Biochemist: Our target is a DUF3467 domain-containing protein from Cytophagales, with this sequence: MKVIFKPEGGFGFFPGLNKPLELSCDNLPEPEAHHLQELLNDACFFDLPSQSPESSRGADQKHYTIQVEDNGQAHSVAFSDTDANAALQNLVSYLSKKQQESRSGL

The binder is an antibody Fv that starts as: VH: EVQLVQSGAEVKKPGSSVKVSCKASGYTFTSYYIHWVRQAPGQGLEWIGEIFTSTGSTKYNQKFKDRATLTVDKSTSTAYMELSSLRSEDTAVYYCARPDPSEDSYAFDVWGQGTLVTVSS VL: DIQMTQSPSSVSASVGDRVTITCKASQSVRNYLAWYQQKPGKSPKLLIYKANILQSGVPSRFSDSGSGTDFTLTISSLQPEDFATYFCQQSYSYPYTFGGGTKVEIK

Folding the sequences together gives this model.
Amino acid sequence: MKVIFKPEGGFGFFPGLNKPLELSCDNLPEPEAHHLQELLNDACFFDLPSQSPESSRGADQKHYTIQVEDNGQAHSVAFSDTDANAALQNLVSYLSKKQQESRSGL
Amino acid sequence: EVQLVQSGAEVKKPGSSVKVSCKASGYTFTSYYIHWVRQAPGQGLEWIGEIFTSTGSTKYNQKFKDRATLTVDKSTSTAYMELSSLRSEDTAVYYCARPDPSEDSYAFDVWGQGTLVTVSS
Amino acid sequence: DIQMTQSPSSVSASVGDRVTITCKASQSVRNYLAWYQQKPGKSPKLLIYKANILQSGVPSRFSDSGSGTDFTLTISSLQPEDFATYFCQQSYSYPYTFGGGTKVEIK
């Protein structure tokens, strides 16, 4: 399973400094891969509609794109932080933490 | 502040069951796993299993899979561990513990005070 | 299961001594290793996670070195409050497993 996470917008957002996070479950510890799967299941991720952020939303509003490739199945969801339910917020929180750790060099 | 407070000590007979509670406070209960770990007298630590408090989804150490049941009650911010078919070797202090689910280390940063379960005739 | 082997099982030391404790994993756990301190009648206390990150509030005399299968906890200058039992734990693979413990005693 491969996950691509791309946050955009919000205060302090600079294009080119916010490279997408790319995770492969083959590179994760077993409990972390399990946790990621639980977050996706809780969000019903593959049942969510694909959405684009509204074009009228400014750079100060946070937007997210999450792409998941699993066993030949691929799905991509785009949403704003105001559209995220609790399950999506948990998924975003996990992915944001992973991205921050990746950028800091651990 | 952040606390896990467990139920009191229990004395049980072989073949019976025990249910230990773990009440969380000072943080958002549904954002964290609760793990259960036991320690027999004078012994090391043994992981029993985990529960994701948001979904109730569980993972067990295979050693306990047939006898341990982990549950949560979100309305009271309380996790439970039930162990059935008790044996004398189940005599131990049982701990609940929390890792931060956003941490990739899965180390346990908050522990309950422990619950002594004594199994004797 | 990943077996975690700690040595020594106990060490006698004096205040001010340098103490080292080893932890060996039966297979690579990369850097997914934690150290705990436990005093009699108390719950374990997290000292170090991700092999080399000190938990908030833990003194800098505690450190870890190693990765993969071989890890060493070092207490650079033993203090009176450091007499306790120490455990390592891996979080790389299910089930989570702990070392057998090392008791640090006053000499």

Where does it sit?

Structural biologist: On a mostly helical surface. Every structure and binding verdict here is a computed prediction, not a measurement. Numbering runs sequentially along each chain. The light chain covers target Pro29, Glu30 and Pro31, while the heavy chain meets target His35, Glu38 and Asp42 and reaches across to Lys98.

Biochemist: The first round combines heavy-chain Ser54Pro and Ser102Tyr with light-chain Tyr96Leu. A help, a hindrance, or neither?

Structural biologist: A predicted help, so this becomes the running best. Heavy-chain Tyr102 gains a backbone hydrogen bond to target Lys97, although heavy-chain Pro54 gives up a hydrogen bond to target Asp42 and light-chain Leu96 only grazes target Pro31. Elsewhere, heavy-chain Tyr32, Lys59 and Tyr106 gain contacts with target His35, His34 and Pro31, respectively. No single edit can take the credit.

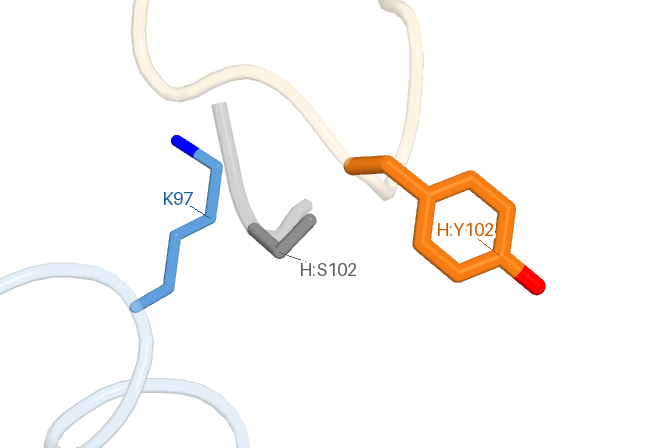
Heavy-chain Ser102Tyr beside target Lys97, with the old side chain gray, the new one orange and target residues blue. Throughout, dashed lines are the polar contacts of just the one model drawn; a bond that most other predictions lack is treated as absent in the text.

Biochemist: After heavy-chain Phe52Asn with light-chain Tyr32Val and Ser91Ile, how well does it bind?

Structural biologist: Much less well, by prediction. Heavy-chain Phe52 lies against target His35 and Glu38, whereas the small, polar asparagine hardly reaches Glu38. Both light-chain positions keep similar contacts. Losing the ring may matter, but neighboring contacts disappear too, and the edits aren't separated.

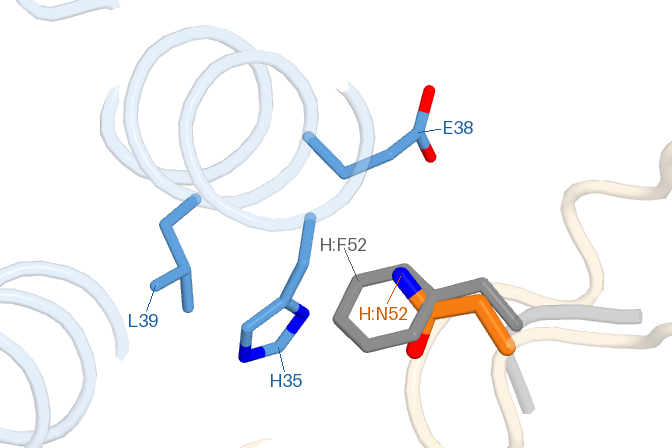
Heavy-chain Phe52Asn with target His35, Glu38 and Leu39.

Biochemist: Could heavy-chain Thr55Lys with light-chain Ser91Trp and Tyr94Asn cost the binder some grip?

Structural biologist: Yes, the modeled grip loosens sharply. Light-chain Asn94 keeps the backbone hydrogen bond to target Glu30 but loses tyrosine's packing against Glu30, Pro31 and His34. That loss plausibly outweighs heavy-chain Lys55 bonding to the backbone of target Asn41 and light-chain Trp91 settling against target Pro29.

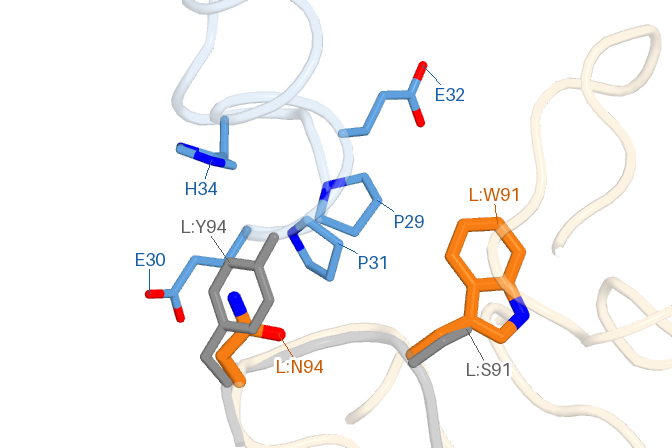
Light-chain Tyr94Asn and Ser91Trp with target Pro29, Glu30, Pro31, Glu32 and His34.

Biochemist: What's your verdict on heavy-chain Tyr32Asn alone: help, hindrance or neither?

Structural biologist: Neither, in the prediction. The tyrosine rests on target His35 and asparagine finds no lasting partner, so that contact looks dispensable. As with any tie, we keep the running best.

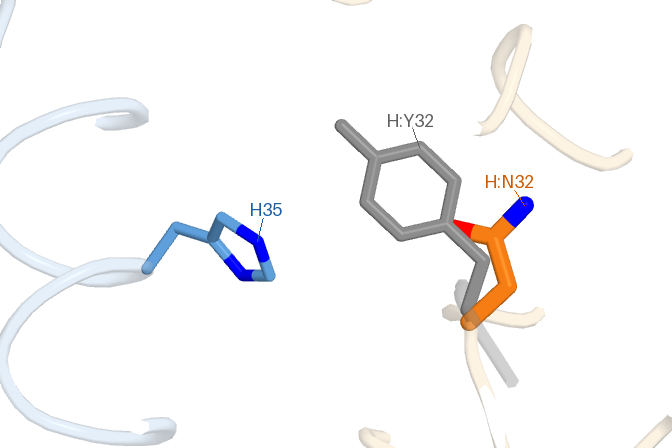
Heavy-chain Tyr32Asn with target His35.

Biochemist: How does it bind after heavy-chain Glu103Tyr?

Structural biologist: The prediction is about as well as before. Glutamate only brushes target Lys97, and tyrosine only brushes Lys97 and Glu101, so the ring apparently finds no surface to settle on.

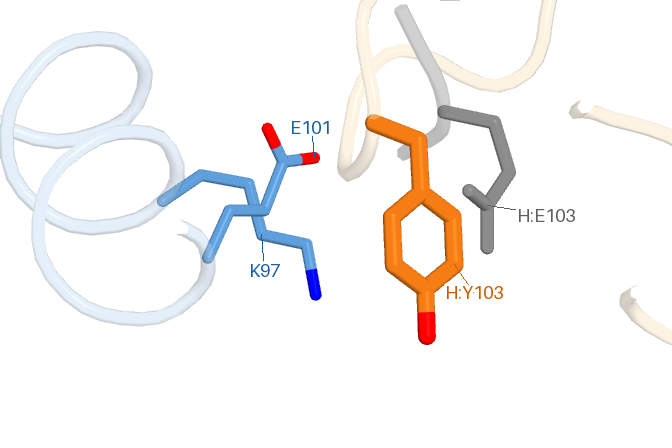
Heavy-chain Glu103Tyr with target Lys97 and Glu101.

Biochemist: Could heavy-chain Glu50Thr, Asp104His and Tyr106Met loosen its hold?

Structural biologist: No, the computed hold stays much the same. Heavy-chain Thr50 loses only a faint contact. Heavy-chain His104 trades aspartate's salt bridge with target Lys97 for packing against Lys98 and Glu101, while heavy-chain Glu103 takes over the bridge. Heavy-chain Met106 still meets target Pro31 but loses the hydrogen bond there, along with packing against Glu32 and His35. Gains and losses may cancel.

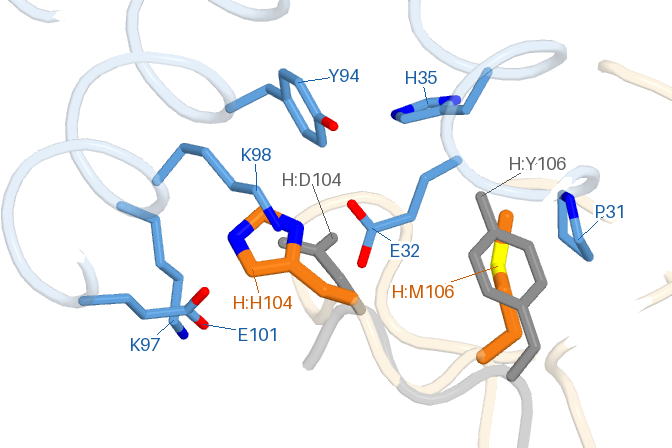
Heavy-chain Asp104His and Tyr106Met with target Pro31, Glu32, His35, Tyr94, Lys97, Lys98 and Glu101.

Biochemist: Do heavy-chain Tyr32Asn and Phe52Arg with light-chain Arg30Gln help or hinder?

Structural biologist: Neither, really, as modeled. Heavy-chain Asn32 lets go of target His35, and light-chain Gln30 drops the hydrogen bond to target Asn27. Heavy-chain Arg52 also leaves target His35, but still lies along Glu38 and forms a salt bridge with Asp42. A long, positive side chain suits that acidic patch and may compensate.

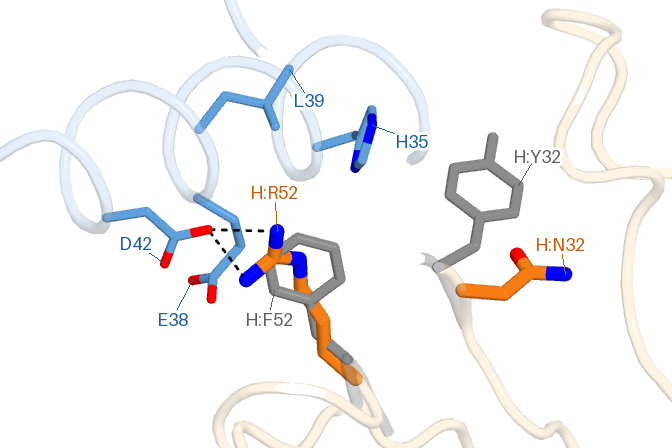
Heavy-chain Phe52Arg and Tyr32Asn with target His35, Glu38, Leu39 and Asp42.

Biochemist: And how is binding after heavy-chain Glu103Ala?

Structural biologist: Expected to be about the same. Alanine removes a glancing contact with target Lys97. Together with the tyrosine result, that suggests this side chain contributes little in the running best.

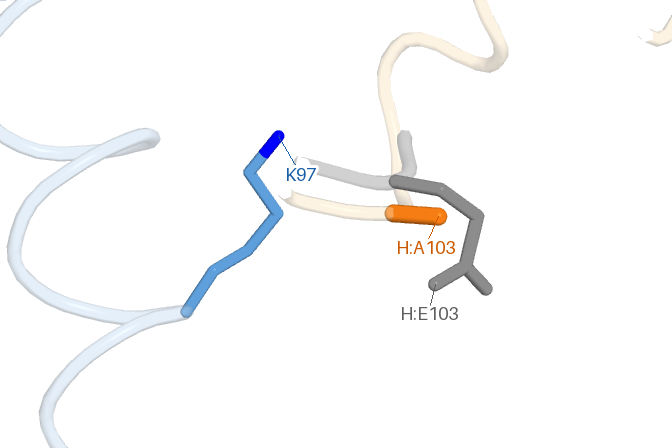
Heavy-chain Glu103Ala with target Lys97.

Biochemist: Might light-chain Ser93Asn weaken the grip?

Structural biologist: No, the predicted grip stays about level. Serine hydrogen-bonds to target Glu30, while asparagine leans against it instead, apparently a fair exchange.

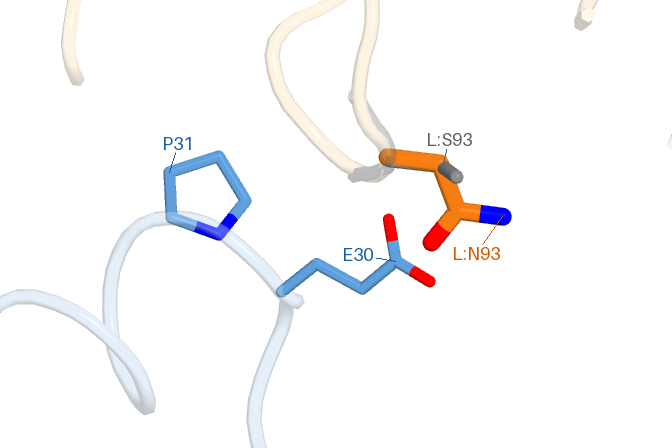
Light-chain Ser93Asn with target Glu30 and Pro31.

Biochemist: Your verdict on heavy-chain Tyr33Thr?

Structural biologist: A help, the prediction says, and the new running best. Tyrosine packs against target His35 and hydrogen-bonds to it, while threonine scarcely reaches it, so the local contacts don't explain the gain. Heavy-chain Phe52 does pick up target Leu39. Perhaps removing a bulky neighbor lets it reach that hydrophobic spot.

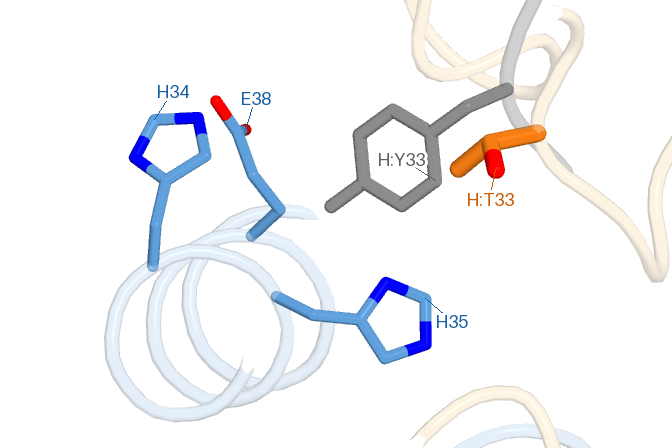
Heavy-chain Tyr33Thr with target His34, His35 and Glu38.

Biochemist: After heavy-chain Tyr106Trp, how well does that design bind?

Structural biologist: About as well as before, in the model. Tryptophan keeps tyrosine's packing against target Pro31 and His35 and adds Glu32. The smaller ring seems to cover enough already.

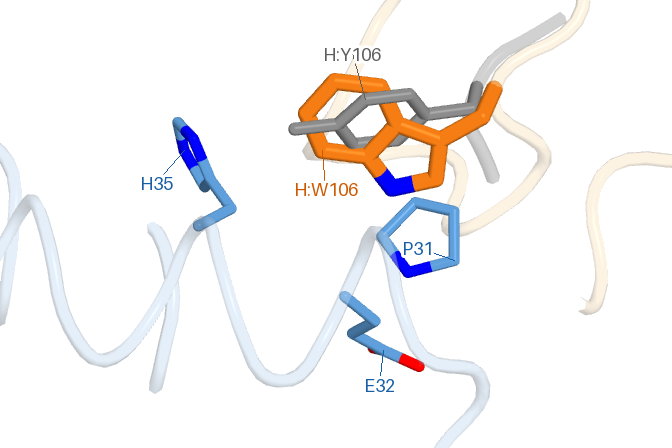
Heavy-chain Tyr106Trp with target Pro31, Glu32 and His35.

Biochemist: Could heavy-chain Lys59Glu and Tyr106Phe with light-chain Ser91Ala cost it anything?

Structural biologist: No, computed binding holds steady. Heavy-chain Phe106 keeps target Pro31 and His35 and adds Glu32, suggesting tyrosine's hydroxyl is optional here. The other edited positions only skim the target before and after, which may be why even a charge reversal is tolerated.

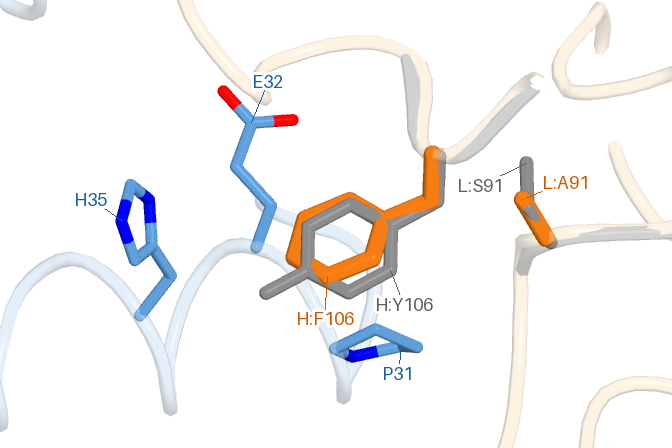
Heavy-chain Tyr106Phe and light-chain Ser91Ala with target Pro31, Glu32 and His35.

Biochemist: Light-chain Leu96Tyr restores the starting residue. Help, hindrance or neither?

Structural biologist: A large predicted hindrance. Leucine lightly touches target Pro31, but with tyrosine the antibody can't be placed reliably, so there are no new contacts to explain it. The starting design accommodates this tyrosine, so the effect probably depends on the surrounding residues.

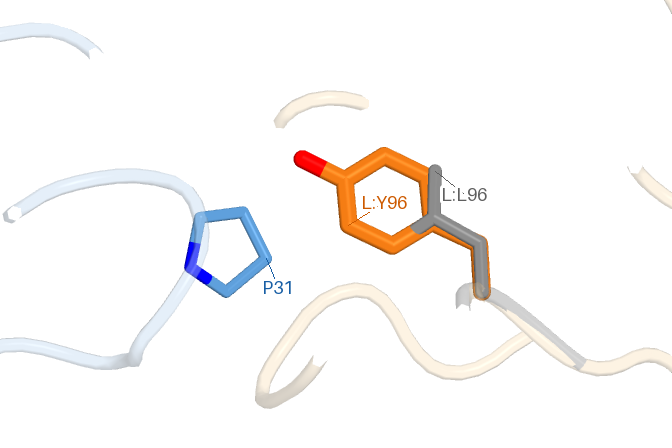
Light-chain Leu96Tyr near target Pro31, with the variant laid onto the earlier design's pose.

Biochemist: How does it bind after heavy-chain Tyr102Ser and Asp104Gly with light-chain Tyr94Leu?

Structural biologist: Far less well, by prediction, and again its placement is uncertain. The edits remove heavy-chain Asp104's salt bridge with target Lys98, heavy-chain Tyr102's ring near target Lys97, and the light-chain ring covering target Glu30, Pro31 and His34. Glycine may also make the loop floppier, but I can't apportion the blame.

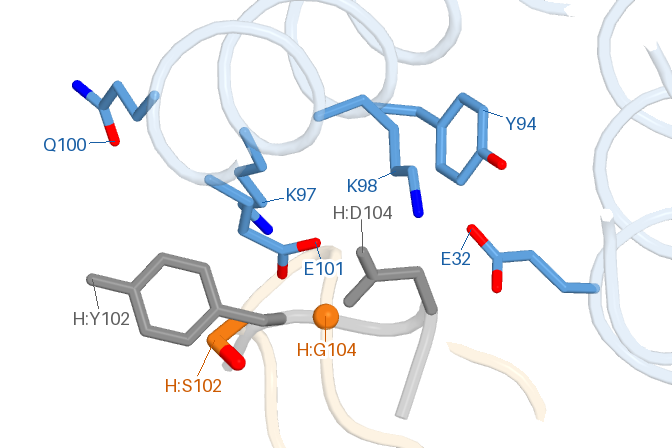
Heavy-chain Asp104Gly and Tyr102Ser laid onto the earlier design's pose, with target Glu32, Tyr94, Lys97, Lys98, Gln100 and Glu101.

Biochemist: Could heavy-chain Pro101Thr and Asp104Leu with light-chain Leu96Tyr cost some grip?

Structural biologist: No, the modeled grip tightens, and this becomes the running best. Heavy-chain Asp104 pairs with target Lys98 but sits near the like charges of Glu32 and Glu101. Leucine sheds that charge and packs against target Tyr94, Lys97 and Lys98, whose ring and long hydrocarbon stems can suit a nonpolar partner. Heavy-chain Thr101 rests on target His35, where proline only grazed Lys97, and light-chain Tyr96 sits more fully on target Pro31. That same tyrosine edit fares badly alone, so the heavy-chain edits seem to change how it fits.

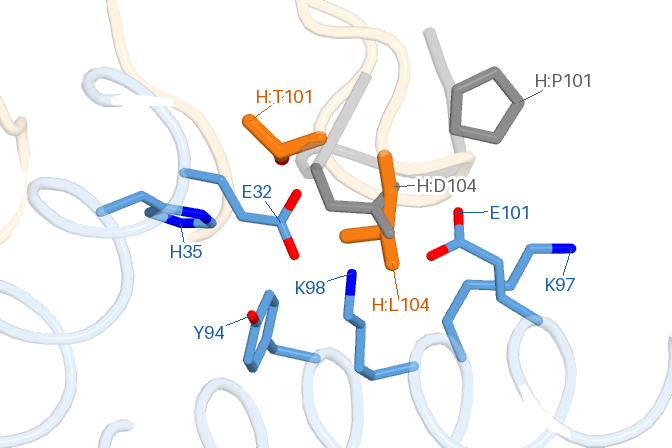
Heavy-chain Asp104Leu and Pro101Thr with target Glu32, His35, Tyr94, Lys97, Lys98 and Glu101.

Biochemist: What's the verdict on light-chain Ser93Val, Tyr94His and Tyr96Asn?

Structural biologist: A major hindrance, as computed, with no trustworthy arrangement of the complex. The original residues supply hydrogen bonds to target Glu30 and packing around Pro31 and His34. Replacing them together may dismantle an anchor, though the new contacts are unknown.

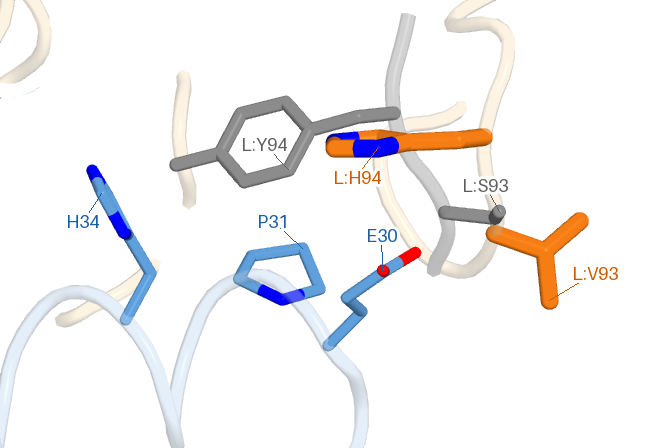
Light-chain Tyr94His and Ser93Val with target Glu30, Pro31 and His34.

Biochemist: After heavy-chain Thr101Asp with light-chain Tyr92Ile and Ser93Gly, how well does it bind?

Structural biologist: Predicted binding is much weaker. Light-chain Ile92 preserves tyrosine's contacts with target Pro29 and Glu30, but light-chain Gly93 loses serine's hydrogen bond to that glutamate. Heavy-chain Asp101 comes off target His35, while heavy-chain Glu103 loses its salt bridge to target Lys97 and heavy-chain Leu104 leaves target Tyr94. Added charge, added flexibility or both could be responsible.

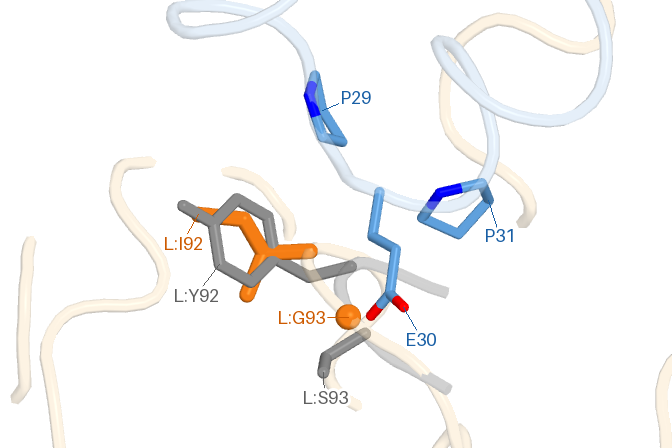
Light-chain Tyr92Ile and Ser93Gly with target Pro29, Glu30 and Pro31.

Biochemist: Could heavy-chain Ser31Gln and Tyr106Lys with light-chain Arg30Tyr loosen the hold?

Structural biologist: Yes, the expected hold loosens greatly. Heavy-chain Tyr106 covers target Pro31, Glu32 and His35 and hydrogen-bonds to the histidine, whereas lysine makes no stable contact. A flexible, charged side chain may be a poor replacement for that packing surface. Heavy-chain Gln31 and light-chain Tyr30 also lose hydrogen bonds, to target Asn90 and Asn27 respectively, so the damage may be shared.

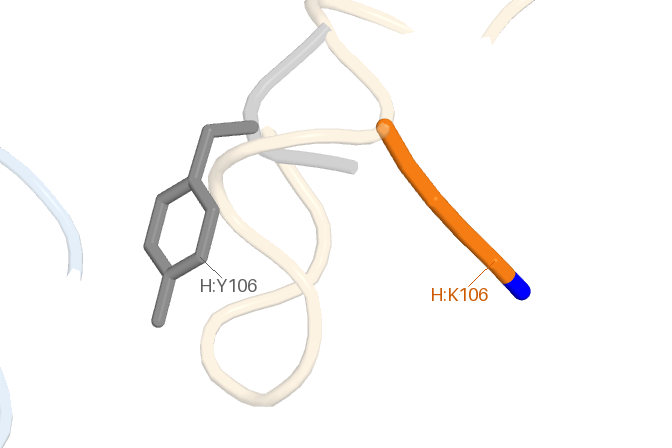
Heavy-chain Tyr106Lys, with the old binder laid onto the new pose and no target residue close enough to draw.

Biochemist: Which design comes out best overall?

Structural biologist: The one from round fifteen: VH: EVQLVQSGAEVKKPGSSVKVSCKASGYTFTSYTIHWVRQAPGQGLEWIGEIFTPTGSTKYNQKFKDRATLTVDKSTSTAYMELSSLRSEDTAVYYCARPDTYELSYAFDVWGQGTLVTVSS VL: DIQMTQSPSSVSASVGDRVTITCKASQSVRNYLAWYQQKPGKSPKLLIYKANILQSGVPSRFSDSGSGTDFTLTISSLQPEDFATYFCQQSYSYPYTFGGGTKVEIK

It carries heavy-chain Tyr33Thr, Ser54Pro, Pro101Thr, Ser102Tyr and Asp104Leu, with the light chain back at its starting sequence. Its predicted binding is far better than the start's, and its interface is modeled with confidence.

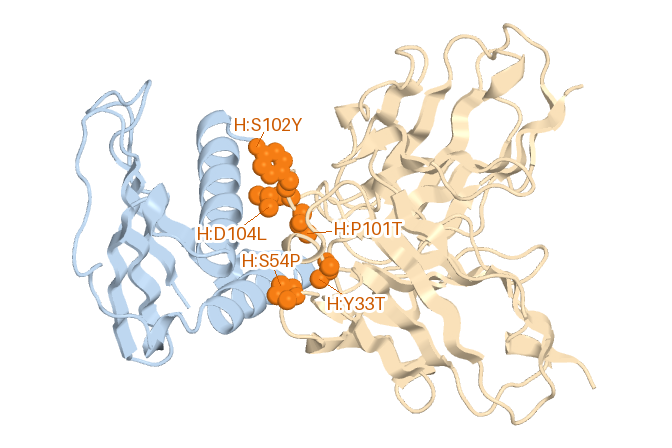
The whole final complex, with the target pale blue, the binder pale orange and side chains that differ from the start as orange spheres.

Biochemist: So what does this target want from a binder?

Structural biologist: The predictions favor aromatic cover around target Pro29, Pro31 and His34, with hydrogen bonds to Glu30, supplied largely by light-chain Tyr92, Ser93 and Tyr94. Asparagine also serves at light-chain 93, while tyrosine at light-chain 96 depends on its surroundings.

Near target His35, they favor threonine over tyrosine at heavy-chain 33, the only improvement isolated to a single edit. Heavy-chain 106 suits an uncharged packing residue: tyrosine, tryptophan or, alongside other edits, phenylalanine or methionine. Heavy-chain 52 seems to need enough reach to lie along target Glu38, as phenylalanine and arginine have. Leucine at heavy-chain 104, against target Tyr94, Lys97 and Lys98, is favored in company with heavy-chain Thr101 and light-chain Tyr96.

They argue against replacing light-chain Tyr94, since every round that does so fares far worse. They also caution against heavy-chain Asn52, Asp101, Gly104 and Lys106, and light-chain Gly93, though all these warnings come from combined edits.